User: The target is a CENP-V/GFA domain-containing protein from Pseudomonadota: MSDIYQGSCLCTAVRYELQTAPKAVSHCHCSQCRKGHGALFATYGSVPRGALRILEGADYLTEYPSSESVLRAFCARCGSSLFWSRSQGEFADWISVALATLDTPFTPQKHKHIHLDSAVHGYPHT
The starting design is a 67-residue minibinder: QSPEEISDEWEDILFEYMYGDPRNAARAAVALAGGSEDRLRRLMREMQATPNMTRLFLEVLAEERAQ

The two are predicted to dock like this:
């Protein structure tokens, strides 16, 4: 059986399920990730889009086109940032999940920091 | 190459596919498979590559064989 991972937004109106373990885990320091999360960086892991199921609250999911090629999904009720994806097209077959919103324990075997050239100065990071 | 080493390299390939240049990811996957179509297809199945990844990676393999 494949591992199942469940997650939710802050207000729990949006609940989702990943039917496989997230892959390609990264800590992104780009300005869009910092502003989108109100944080020094955002941690994402990726699954095939078909492995993501919205269990409840799909009508609260709102997508923001943060660039010509990027969509960021968040809960319209509480503001939690949940998903990152490429816009529609051939390369939109994977979706990234904000791992801090997982409720199921998950420990990645590999992860890395990216876009450190855009990181906020003066804060330690790993 | 151990299964752990192959899985680790695939994670870098997927990262490049997601956030970088998909064709660079394909070139890396072809190199990981040693240029073998059979090994590339097995790797993509084991790592749950999507149909679009499969098409692109095989396309790049064919291009490199024509060099």
């Amino acid at each position: 059986m494949s591992d199942i991972y469940q997650g939710s937004c802050l207000c729990t109106a949006v609940r989702y399920e990943l039917q496989t373990a997230p892959k390609a885990v990264s800590h992104c320091h780009c300005s869009q990730c910092r502003k989108g999360h109100g944080a020094l960086f955002a941690t994402y892991g990726s699954v095939p889009r078909g492995a993501l199921r919205i269990l409840e609250g799909a009508d609260y999911l709102t997508e923001y086109p943060s660039s010509e090629s990027v969509l960021r999904a968040f809960c319209a009720r509480c503001g939690s940032s949940l998903f990152w994806s490429r816009s529609q097209g051939e390369f939109a077959d994977w979706i990234s999940v904000a791992l801090a919103t997982l409720d199921t324990p998950f420990t990645p075997q590999k992860h890395k920091h990216i876009h450190l050239d855009s990181a906020v100065h003066g804060y330690p990071h790993t | 190459q151990s299964p752990e080493e192959i899985s680790d390299e695939w994670e870098d390939i997927l990262f490049e596919y997601m956030y970088g240049d998909p064709r660079n990811a394909a070139r890396a996957a072809v190199a990981l498979a040693g240029g073998s179509e059979d090994r590339l297809r097995r790797l993509m199945r084991e790592m749950q590559a999507t149909p679009n990844m499969t098409r692109l990676f095989l396309e790049v393999l064919a291009e490199e064989r024509a060099q």
Where do they meet?

Advisor: The binder's first helix lies across target strand and loop residues, including A24, F91, W94, K110 and K112. A binder loop and the fourth helix meet the target around E90 and D93. Every structure and outcome here is computed, with nothing measured in a lab.

User: The first round is Y17→K, in the first helix. What happens?

Advisor: The modelled interaction gets weaker, so the start remains the incumbent, the best design so far. Lysine still touches target F91 and W94 but loses tyrosine's hydrogen bond to D93. A flexible chain probably suits this aromatic patch less well than a ring.

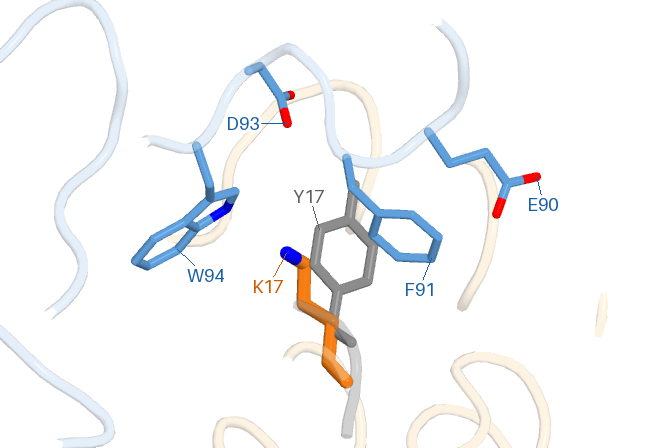
Y17→K near target F91, D93 and W94, with the old side chain gray, the new one orange and target residues blue. The close-ups each come from a single predicted structure, whose polar contacts are dashed; the text counts only contacts that most of the models share.

User: What about E11→M, earlier in that helix?

Advisor: The modelled interaction gets much stronger, and this becomes the incumbent. Glutamate's hydrogen bond to the target's A24 backbone gives way to methionine resting against Q109 and K110. The binder shifts, bringing its F15 onto target A24, V25 and K110. The gain may owe more to that repositioning than to methionine's own contacts.

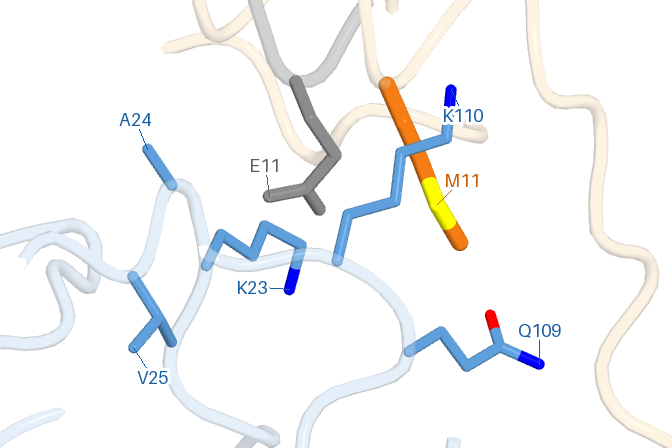
E11→M with target A24, Q109 and K110.

User: And M18→F, further along it?

Advisor: The modelled interaction gets stronger, and the change is kept. Methionine touches target A24 and W94; phenylalanine holds both and adds S46 and F91. Its broad ring probably fills this largely hydrophobic space better.

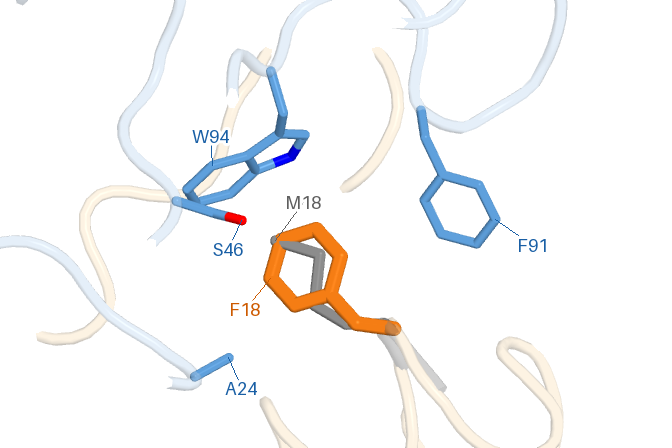
M18→F among target A24, S46, F91 and W94.

User: How does M11→D + Y19→F fare, both in the first helix?

Advisor: With a stronger modelled interaction, the pair becomes the incumbent. Aspartate leaves target Q109 and K110 and hydrogen-bonds to the A24 backbone. Position 19 gives up tyrosine's hydrogen bonds to A24 and S26 but stays against S26 and I114. The two arrive together, so neither can take the credit alone.

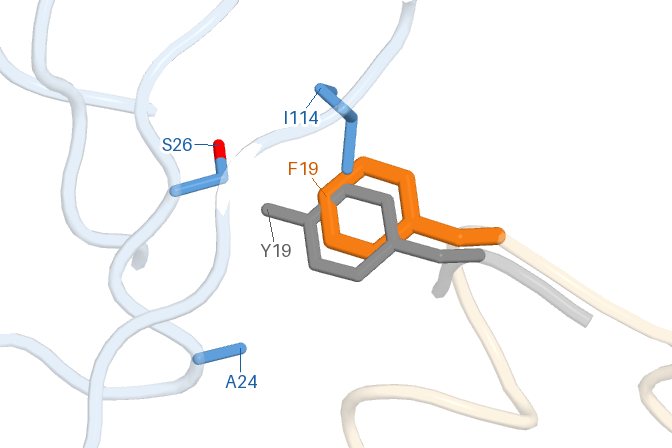
Y19→F beside target A24, S26 and I114.

User: What does Y17→P do?

Advisor: It makes the modelled interaction much weaker, and is dropped. In the incumbent, tyrosine hydrogen-bonds to target E90 and lies against E90, F91 and W94. Proline reaches only F91 and, lacking a backbone NH, may also disturb the helix.

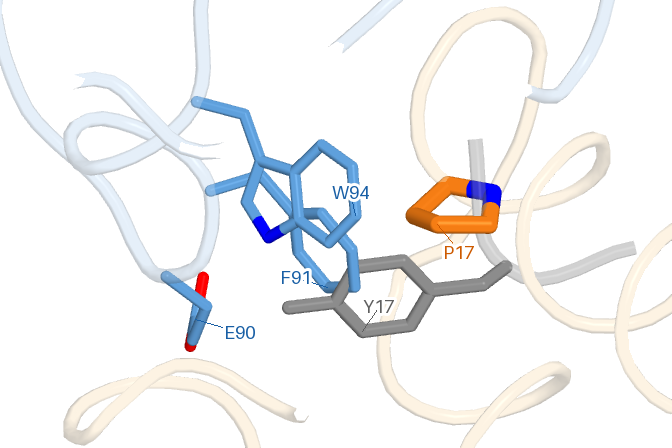
Y17→P with target E90, F91 and W94.

User: Next is D11→F + T50→F, the latter in the binder's loop.

Advisor: The modelled interaction gets much weaker, and both are discarded. The incumbent's D11 bonds to the target's A24 backbone, while its T50 nestles against P48, D93 and W94, hydrogen-bonding to the last two. Phenylalanine side chains cannot make those bonds and might crowd the site, but the variant has no reliable predicted placement, so the cause stays uncertain.

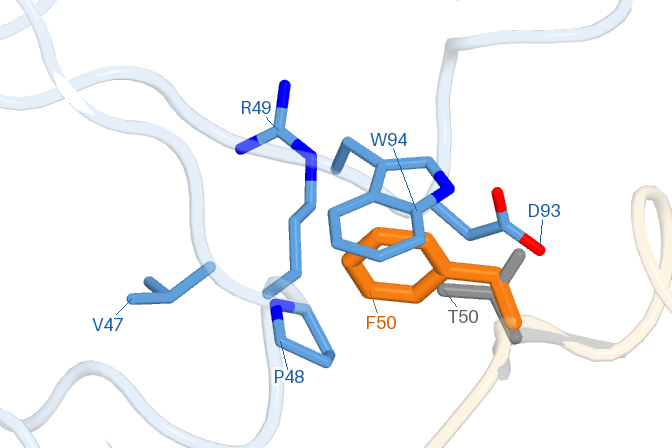
T50→F, with the variant laid onto the earlier design's pose, near target P48, D93 and W94.

User: What comes of F18→E?

Advisor: A much weaker modelled interaction, so F18 stays. Glutamate hydrogen-bonds to target S46 and S96 and still touches W94, but loses the ring's packing on A24 and F91, and the binder shifts. The new bonds probably cannot repay the cost of putting a charge in hydrophobic surroundings.

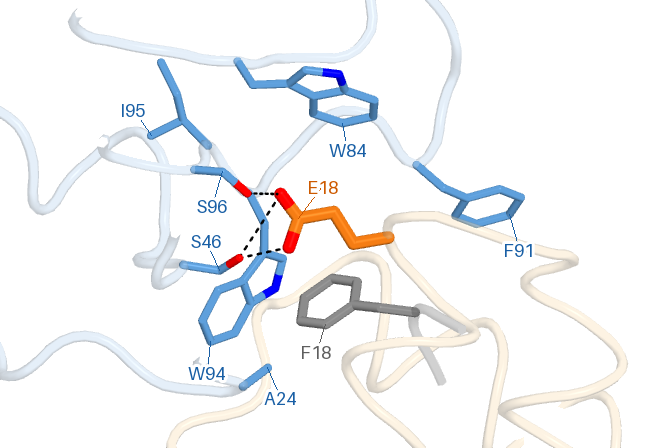
F18→E among target A24, S46, F91, W94 and S96.

User: And L56→T, in the fourth helix?

Advisor: The modelled interaction is about the same, and the incumbent stands. Leucine only grazes target E90, whereas threonine hydrogen-bonds to it. A bond at the edge of the interface may gain little over bonding to water.

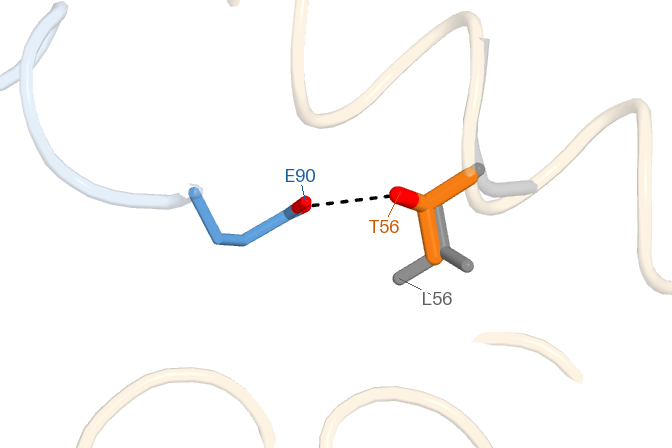
L56→T beside target E90.

User: What about F18→V + N52→R, in the first and fourth helices?

Advisor: Together they leave the modelled interaction much weaker, and neither is kept. Valine packs only on target W94, losing A24, S46 and F91. Asparagine's hydrogen bonds to the G89 and E90 backbone vanish, as does its backbone bond to D93; arginine merely rests against D93. The binder also shifts, and either change could be responsible.

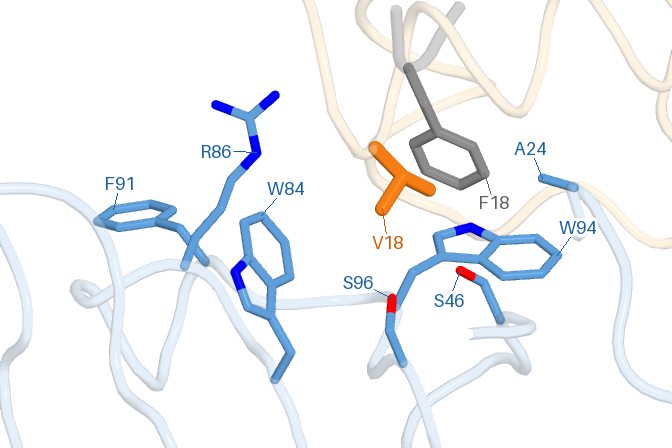
F18→V with target A24, S46, F91 and W94.

User: How does F15→Y do, in the first helix?

Advisor: It leaves the modelled interaction essentially unchanged, so F15 remains. Tyrosine keeps the ring's contacts with target A24, V25 and K112, and adds hydrogen bonds to the V25 and K110 backbone. Binder D11 loses its bond to A24, perhaps offsetting them.

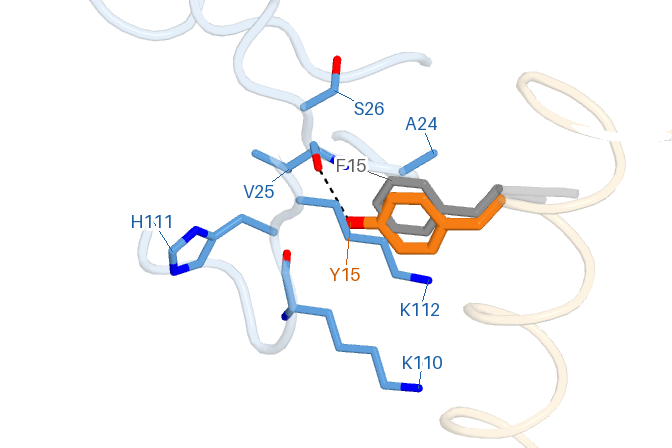
F15→Y among target A24, V25, K110 and K112.

User: And D11→E?

Advisor: The modelled interaction holds about steady, and D11 stays. Both acids hydrogen-bond to the target's A24 backbone, so either length seems to fit. Since this restores the starting residue, the progress since the start appears to rest mainly on binder positions 18 and 19.

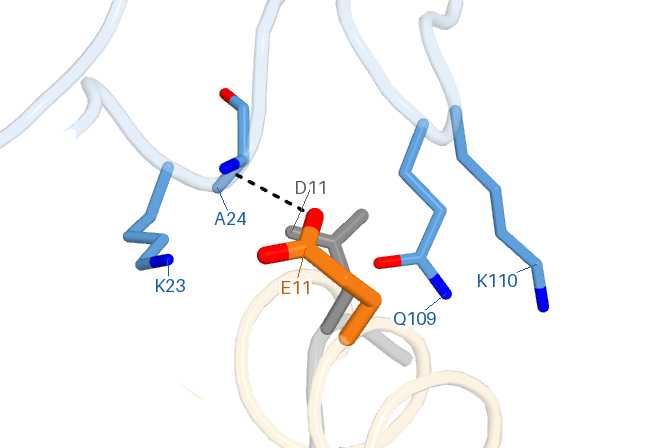
D11→E near target K23, A24 and K110.

User: What happens with T50→I?

Advisor: The modelled interaction gets much weaker, and the change is dropped. Isoleucine still touches target D93 and W94 but loses threonine's hydrogen bonds to both, along with the P48 contact. Binder Q48 also lets go of target T20. Both side chains are branched, so the missing hydroxyl and added bulk are the likely causes.

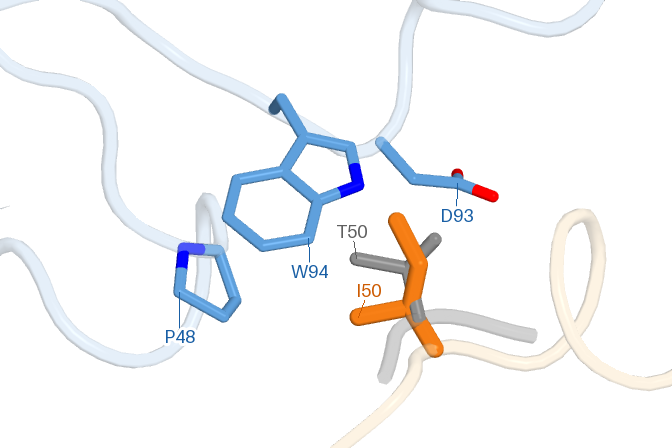
T50→I with target P48, D93 and W94.

User: What about Y17→F?

Advisor: Here the modelled interaction becomes much weaker, so tyrosine stays. Phenylalanine remains against target E90 and F91 but loses the hydrogen bond to E90 and the W94 contact. Binder N52 also loses its bond to the E90 backbone. The hydroxyl seems to secure this whole corner.

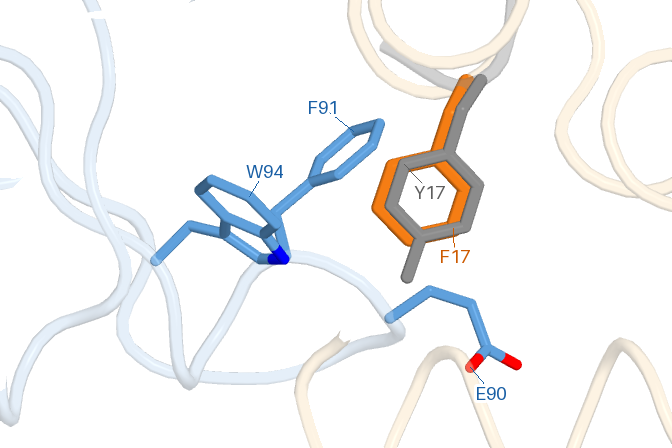
Y17→F with target E90, F91 and W94.

User: And N52→D?

Advisor: The modelled interaction is much weaker, and N52 is retained. Aspartate keeps the backbone bond to target D93 but lacks the amide that can donate hydrogen bonds to the G89 and E90 backbone. It also puts a negative charge beside D93, probably causing repulsion. Binder Y17 loses its hold on E90 and W94 too.

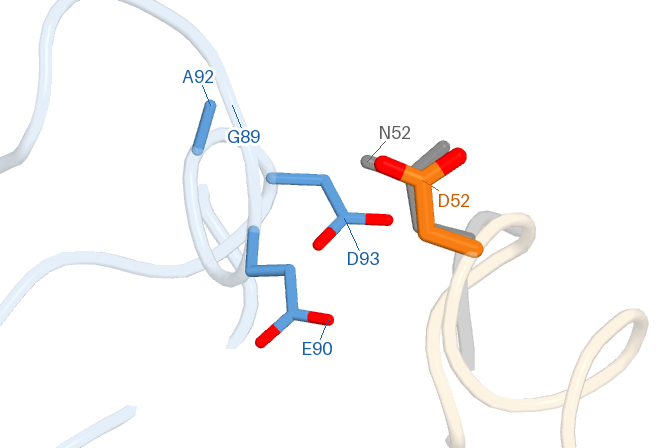
N52→D near target G89, E90 and D93.

User: How does F15→Y + F18→L turn out?

Advisor: The pair gives a much weaker modelled interaction and is set aside. Tyrosine keeps the old ring's contacts and bonds to the target's V25 backbone, while leucine retains only W94, losing A24, S46 and F91. Because F15→Y alone makes little difference, the loss of the ring at 18 is the likely cause.

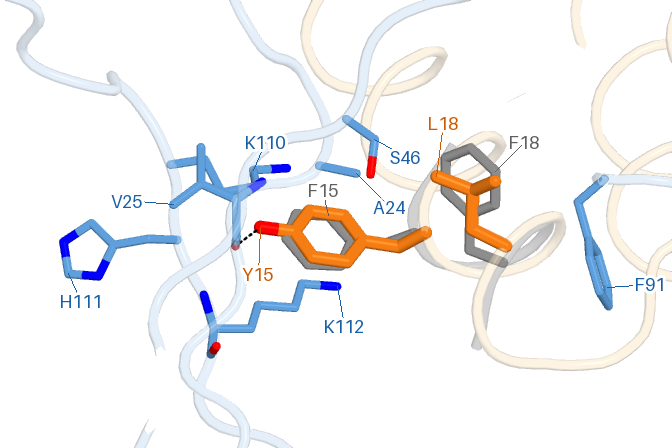
F15→Y + F18→L with target A24, V25, S46, F91 and K112.

User: What about D8→S + T50→I, the former early in the first helix?

Advisor: The modelled interaction gets much weaker, and the incumbent stays. Serine replaces a salt bridge to target K110 with a hydrogen bond, and isoleucine again loses the bonds to D93 and W94. T50→I alone causes a large drop, so the effect of D8→S is unclear.

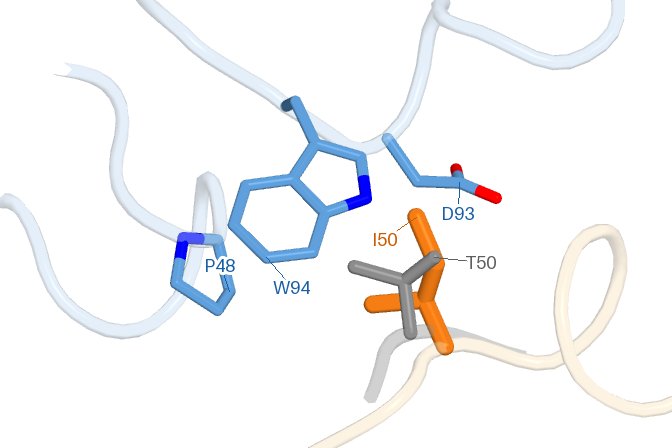
T50→I beside target P48, D93 and W94.

User: Which design comes out best?

Advisor: The incumbent from round four, which differs from the start by E11→D + M18→F + Y19→F. Its modelled interaction is much stronger than the start's, and its interface is confidently predicted: QSPEEISDEWDDILFEYFFGDPRNAARAAVALAGGSEDRLRRLMREMQATPNMTRLFLEVLAEERAQ

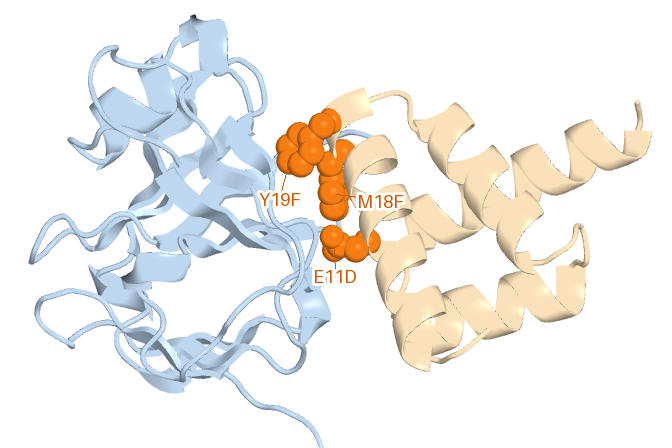
The whole final complex, with the target pale blue, the binder pale orange and side chains that differ from the start as orange spheres.

User: So what does this target want from a binder?

Advisor: The predictions favor an aromatic core flanked by precise hydrogen bonds. At binder position 18 they favor phenylalanine, spanning target A24, S46, F91 and W94; variants with smaller or charged residues there all give weaker modelled interactions. Position 17 calls for tyrosine, with its ring on F91 and W94 and its hydroxyl reaching E90. Position 50 suits a small hydroxyl-bearing threonine against D93 and W94, and 52 a neutral amide facing the G89 and E90 backbone.

There is more freedom elsewhere: either acid at 11, phenylalanine or tyrosine at 15, and leucine or threonine at 56. The best design also has F19 against target I114, and D8 and D12 paired with K110, though their separate contributions are untested.

The predictions argue against removing the ring at 18 or the hydroxyl at 17, putting bulky hydrophobic residues at 50, or placing an acid at 52 next to target D93.